# Swapping residues in a minibinder against a Clp R domain-containing protein

The target is a Clp R domain-containing protein from the Terrabacteria group.

Target sequence (possibly one domain of the protein): MGWGRGWRPPRRWSRVGAAVQAGTGPFERFTDRARKAVVAAQEEAQRLNHNYIGTEHLLLGILVDSTSVGARAAAALGLSLEGARAKVEEIIGRGPVPPTPPVPFTPRAKKSFELALRAALELHHNYIGTEHLLIGLAREEKGVAADVLHSVGADDVALREKVVELLRDLR

Starting binder: SKLQELFDALDNGDYPEVKRVLNELIDDHERSKLDPVVHMVIKAVLDLYADIVDDWEDYMERINQ

All structures and binding outcomes here are computed predictions, not measurements.

## Step 1: Y15E/L25F

What happens when binder helix 2 trades a tyrosine for glutamate and a leucine for phenylalanine?

Result: The predicted effect is negative. Binder L25 grazes target F27, whereas F25 finds no lasting partner. Binder Y15 has no steady contact, and E15 only brushes target W3. The binder also sits differently on the target. The larger ring may fit poorly where leucine was, but the two swaps cannot be separated. The starting binder remains the best design so far.

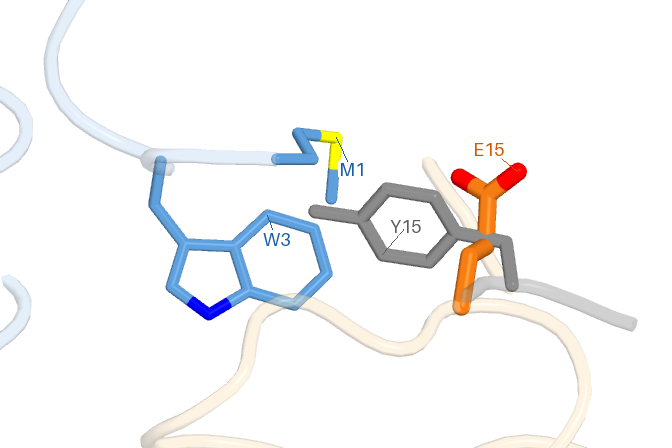
Y15E near target M1 and W3, with the old binder laid onto the new pose, the old side chain gray, the new one orange and target residues blue. In every panel, a dashed line is a polar contact in that particular model; the description keeps to bonds found in a majority of the models.

## Step 2: D11W/D35Y

How does the binder fare with aromatic residues replacing aspartates in helix 1 and the loop before helix 3?

Result: The pair brings a large predicted loss. Binder D11 forms a salt bridge with target R118, and binder D35 lies against target R35 and forms another. The variant cannot be placed on the target with confidence, so its contacts are unknown. Neither new side chain is negatively charged, and giving up both salt bridges is a likely cause. Both aspartates stay.

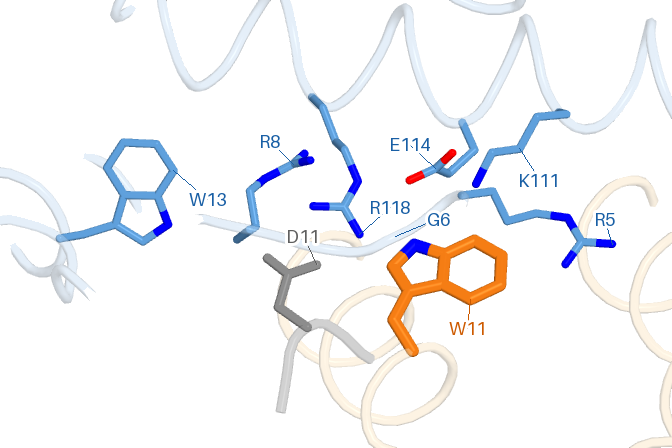
D11W, with the variant laid onto the earlier pose, among target residues including K111, E114 and R118.

## Step 3: D8G/V41N

What follows from glycine in binder helix 1 together with asparagine in helix 3?

Result: These swaps are predicted to be very damaging, and no reliable binding arrangement emerges. Binder V41 nestles among target F30, V38 and F113, a hydrophobic patch where an amide would probably lack hydrogen-bond partners. Binder D8 has no stable contact, but flexible glycine could weaken its helix, so either swap may contribute. Neither is kept.

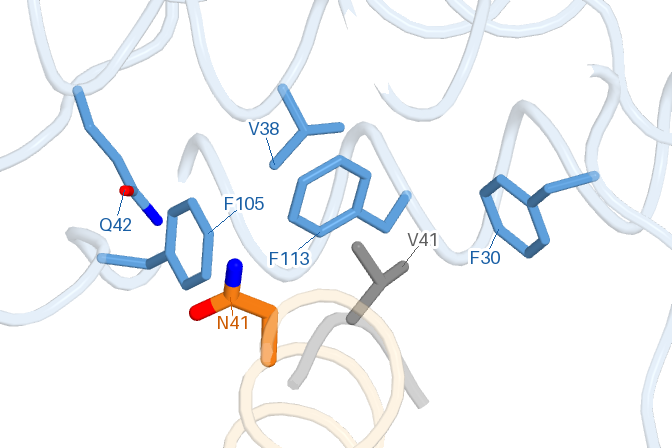
V41N, with the variant laid onto the earlier pose, beside target F30, V38 and F113.

## Step 4: D35Q/V37A

What do a neutral amide and a smaller side chain do around the start of binder helix 3?

Result: The predicted effect is strongly negative. Binder D35 pairs with target R35, while binder V37 rests against target R35 and V38. In the variant's altered pose, Q35 has no consistent partner and A37 merely skims target L121. Removing both the charge and some neighboring bulk plausibly loosens the hold around R35. The starting binder is retained.

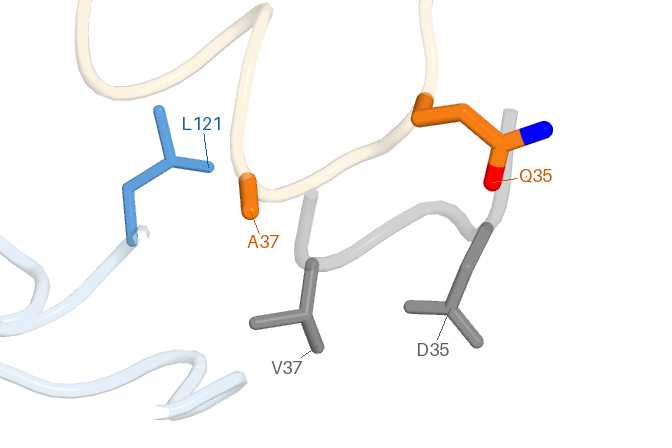
D35Q/V37A with target L121, the old binder laid onto the new pose.

## Step 5: L25M

How does methionine compare with leucine in binder helix 2?

Result: This single swap gives a predicted loss. The light touch of binder L25 on target F27 disappears, and the binder adopts another pose. So faint a contact hardly explains the outcome. Since phenylalanine here also accompanies a loss, leucine's shape may help hold the binder's own helices in place. L25 stays.

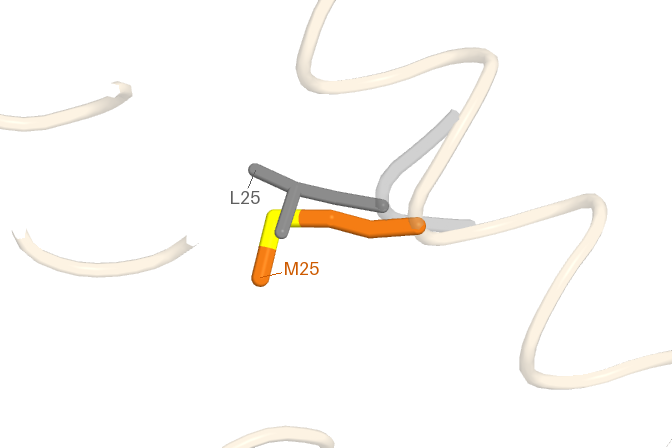
L25M, with the old binder laid onto the new pose and no target residue close enough to draw.

## Step 6: S1N/L3F

What comes of asparagine at the binder's N-terminus and phenylalanine early in helix 1?

Result: The pair is predicted to be advantageous. Binder L3 only grazes target P26, but F3 settles against target F27 and L117. Binder N1 brushes target F27 and L121, where S1 has no steady contact. As the pose shifts, binder Q4 reaches target L121 and binder I42 leaves target F27. Covering more hydrophobic surface is a reasonable explanation, though neither swap is tested alone. This becomes the best design so far.

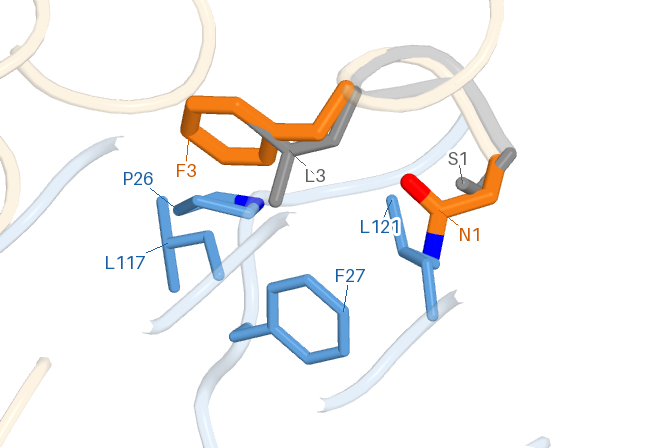
S1N/L3F near target P26, F27, L117 and L121, with the old binder laid onto the new pose.

## Step 7: D27E/V41Q/D47N

How does the binder respond to a longer acid in helix 2 and two amides in helix 3?

Result: A large predicted loss follows, with no trustworthy placement of the variant. Binder V41 again gives way to a polar residue where it faces target F30, V38 and F113. Binder D47, which touches target W3 and forms a salt bridge with target K110, loses its charge. Binder D27 has no regular partner. The echo of step 3 suggests that position 41 needs to be hydrophobic, although both tests include other swaps. All three are dropped.

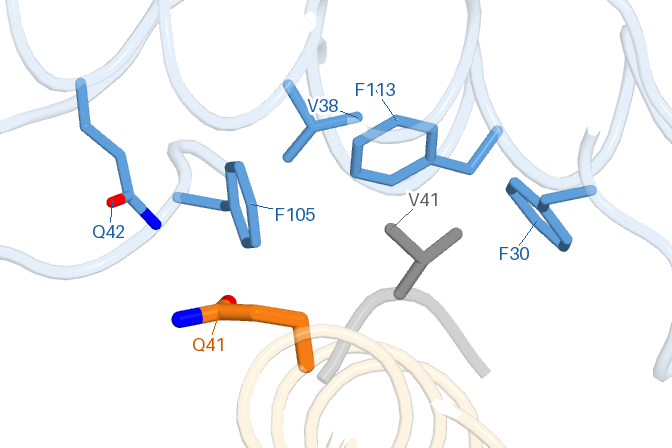
V41Q, with the variant laid onto the earlier pose, beside target F30, V38 and F113.

## Step 8: H29F/V37T/M60Q

What is the effect of phenylalanine in binder helix 2, with threonine and glutamine near opposite ends of helix 3?

Result: Together they yield a predicted gain. Binder H29 has no lasting contact, whereas F29 meets target F27, as binder D28, L34 and I42 now do too. Binder T37, branched like valine and similar in size, preserves the contacts with target R35 and V38. Binder position 60 has no steady contact before or after. The cluster around F27 may account for the gain, but no single swap can be credited. All three enter the best design so far.

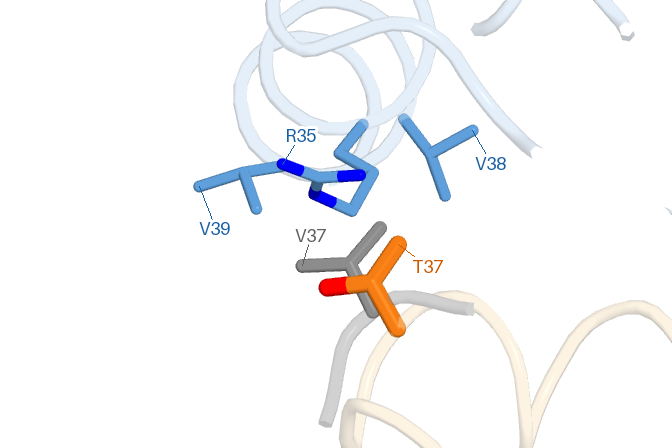
V37T beside target R35, V38 and V39.

## Step 9: D28N/E57D

What happens when an acid in binder helix 2 becomes an amide and one in helix 3 is shortened?

Result: The swaps are predicted to be highly damaging. Binder D28 lies against target P26 and F27, but N28 holds neither. The pose shifts, and binder L34 also parts from target F27. Neither residue at binder position 57 engages the target. Disturbed packing near F27 may matter, though the contacts do not explain why such modest changes cost so much. Both are discarded.

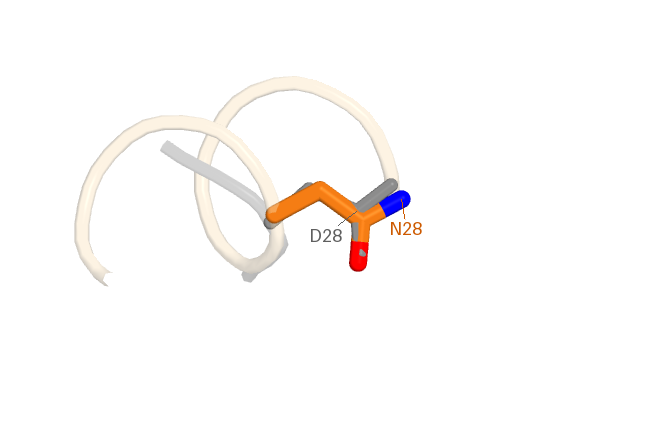
D28N, with the old binder laid onto the new pose and no target residue within drawing range.

## Step 10: G13E

How does glutamate serve in the loop between binder helices 1 and 2?

Result: The predicted effect is negative. Neither G13 nor E13 makes a steady contact with the target, so the interface offers no explanation. Glycine can adopt backbone angles that other residues resist, and this turn may depend on that freedom. G13 stays.

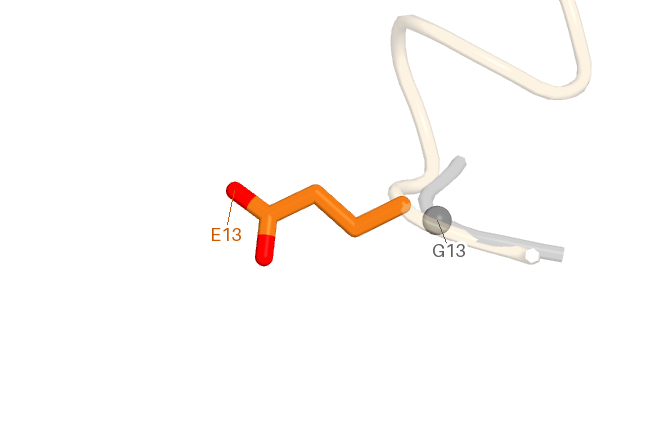
G13E, with no target residue close enough to draw.

## Step 11: I26T/E61S

What do small hydroxyl-bearing residues do in binder helix 2 and late in helix 3?

Result: The pair is predicted to be tolerated, with essentially no change. Binder I26 touches target W13, a contact that T26 gives up as the pose shifts. Binder position 61 has no stable partner either way. The contact with this loop tryptophan therefore seems dispensable. The best design so far is still that of step 8.

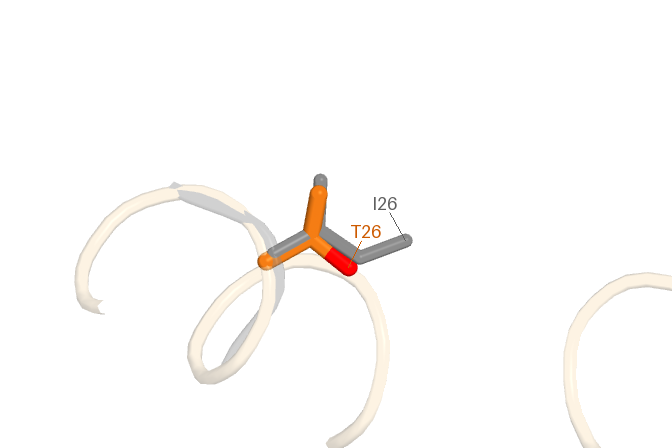
I26T, with the old binder laid onto the new pose and no target residue near enough to show.

## Step 12: F29Y/D51N

What follows from adding a ring hydroxyl in binder helix 2 and neutralizing an aspartate in helix 3?

Result: The predicted loss is large. Binder F29 rests against target F27, while Y29 instead forms a hydrogen bond to that residue's backbone. The pose shifts, and binder D28, L34 and I42 all lose touch with F27. One hydrogen bond may be poor compensation for that packing. Binder position 51 has no steady contact in either form, but an indirect effect remains possible. Neither swap is carried forward.

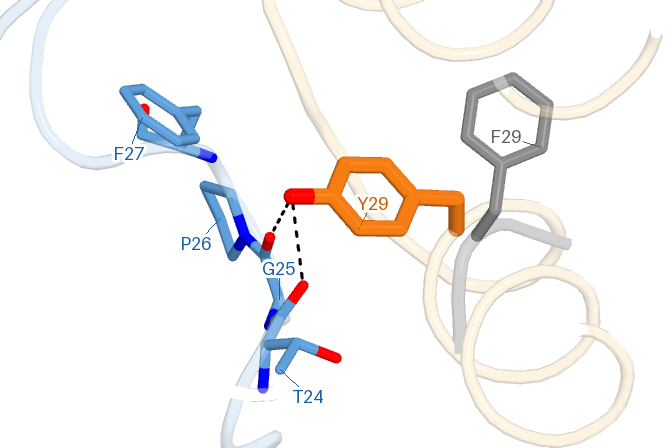
F29Y near target T24, G25, P26 and F27, with the old binder laid onto the new pose.

## Step 13: L10K

How does the binder fare with lysine replacing a leucine in helix 1?

Result: This swap produces a predicted gain. Binder L10 and K10 both only skim target R118, so direct contact does not explain it. The pose shifts, bringing binder L48 against target E114 while binder D28 and L34 leave target F27. The benefit may come from this reseating, which also suggests that those two F27 contacts are not essential. K10 joins the best design so far.

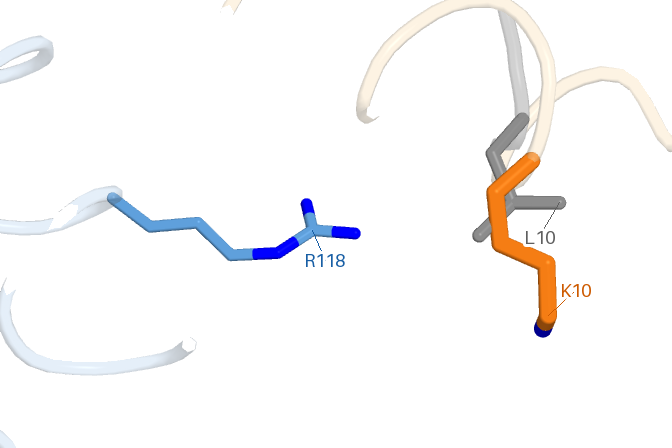
L10K beside target R118.

## Step 14: K43M

What happens when a lysine in binder helix 3 becomes methionine?

Result: The predicted effect is neutral. Binder K43 lies against target W3, whereas M43 reaches target W7 and W13. With a shift in pose, binder F3 gains target P26, binder F29 gains target W13, and binder L34 regains target F27. These additions bring no clear advantage, perhaps because the target's tryptophan-rich N-terminal stretch is flexible and makes a weak anchor. K43 is retained.

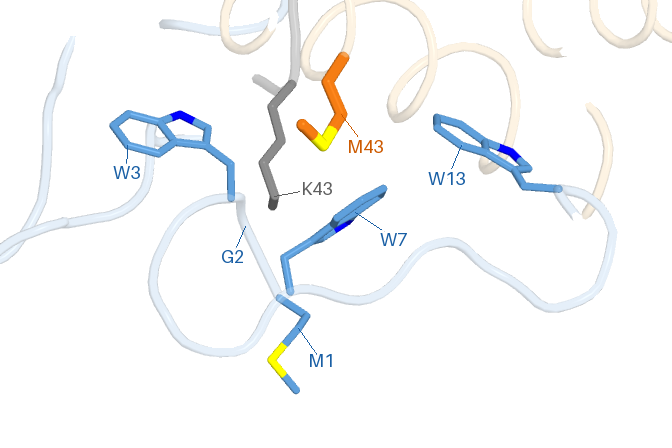
K43M near target W3, W7 and W13.

## Step 15: Q4R/Y49R

How do arginines in binder helices 1 and 3 affect the design?

Result: They are predicted to be severely damaging. Binder Y49 lies against target E114 and forms hydrogen bonds with it and target R118. R49 makes a salt bridge with E114 but loses the link to R118. Binder R4 keeps Q4's contact with target L121 and adds a hydrogen bond to its backbone.

The pose shifts too: binder L25 and D28 gain contacts around target P26 and F27, while binder L34 leaves target E28 and binder K43 leaves target W3. Losing the tyrosine ring and putting positive charge near R118 may outweigh the new bonds, although R4 could share responsibility. Both swaps are dropped.

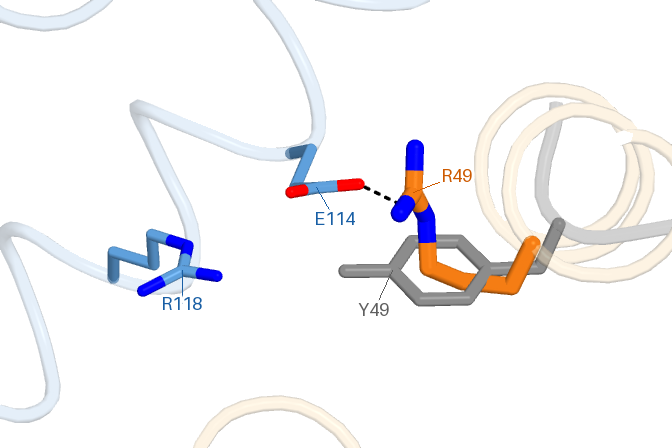
Y49R beside target E114 and R118.

## Step 16: F3V

How does valine compare with phenylalanine early in binder helix 1?

Result: The swap is predicted to be tolerated, leaving the outcome about level. Binder F3 sits against target F27 and L117, while V3 only brushes target P26 and L121. In the shifted pose, binder L25 meets P26 and binder D28 meets P26 and F27, though binder L34 leaves target E28. These new contacts may compensate, so the ring is not indispensable in this design. With no gain on offer, F3 stays.

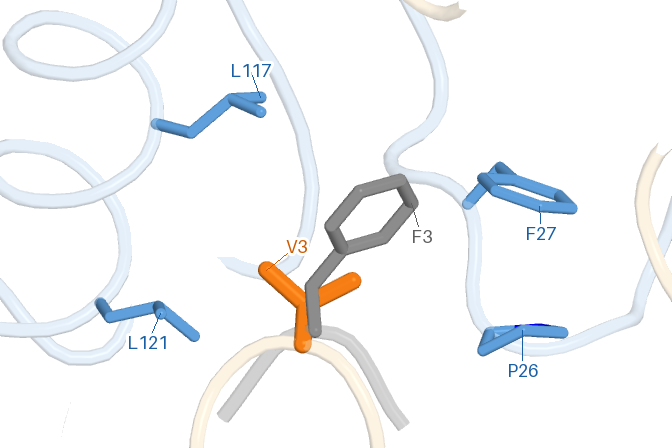
F3V near target P26, F27, L117 and L121.

## The final design

The best design overall comes from step 13 and carries S1N/L3F/L10K/H29F/V37T/M60Q. It shows a large predicted gain over the start, and its interface is modelled with confidence.

Final binder: NKFQELFDAKDNGDYPEVKRVLNELIDDFERSKLDPTVHMVIKAVLDLYADIVDDWEDYQERINQ

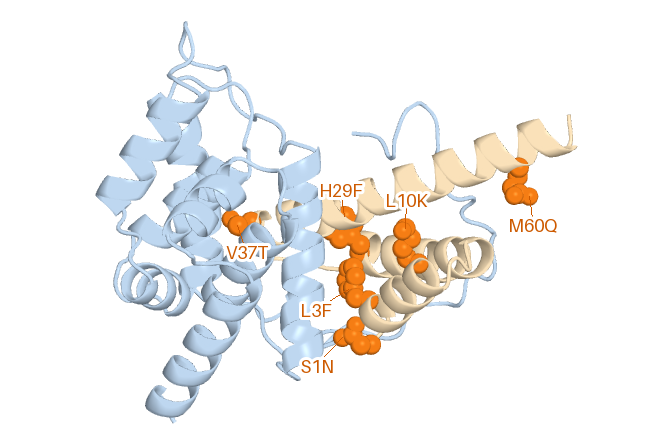
The whole final complex, with the target pale blue, the binder pale orange and side chains that differ from the start as orange spheres.

## What this target wants from a binder

The predictions favor a hydrophobic center on binder helix 3. Binder V41 meets target F30, V38 and F113, flanked by binder V38, A44, V45 and L48. From helix 1, binder F7 covers target E114, L117, R118 and L121. Of these binder positions only 41 is varied, so the case for the others rests on modelled contacts.

Around that center, the predictions favor acids at binder positions 11 and 35, opposite target R118 and R35, and tyrosine at 49 to link target E114 and R118. Valine or threonine suits position 37. Binder F3 and I42 cover target F27, though valine also serves at position 3. Phenylalanine at binder position 29 belongs to a favorable combination, but its partner varies and is target W3 in the final model. Binder K10, G13 and L25 are each preferred in single swaps despite little or no direct contact.

The predictions argue against amides at position 41, removing the acids that face arginines, and the combinations containing D28N, F29Y or Y49R, with the caution that all of these are tested alongside other swaps. They also give little reason to chase the target's N-terminal tryptophans, or to assume that an extra hydrogen bond or salt bridge makes a better design.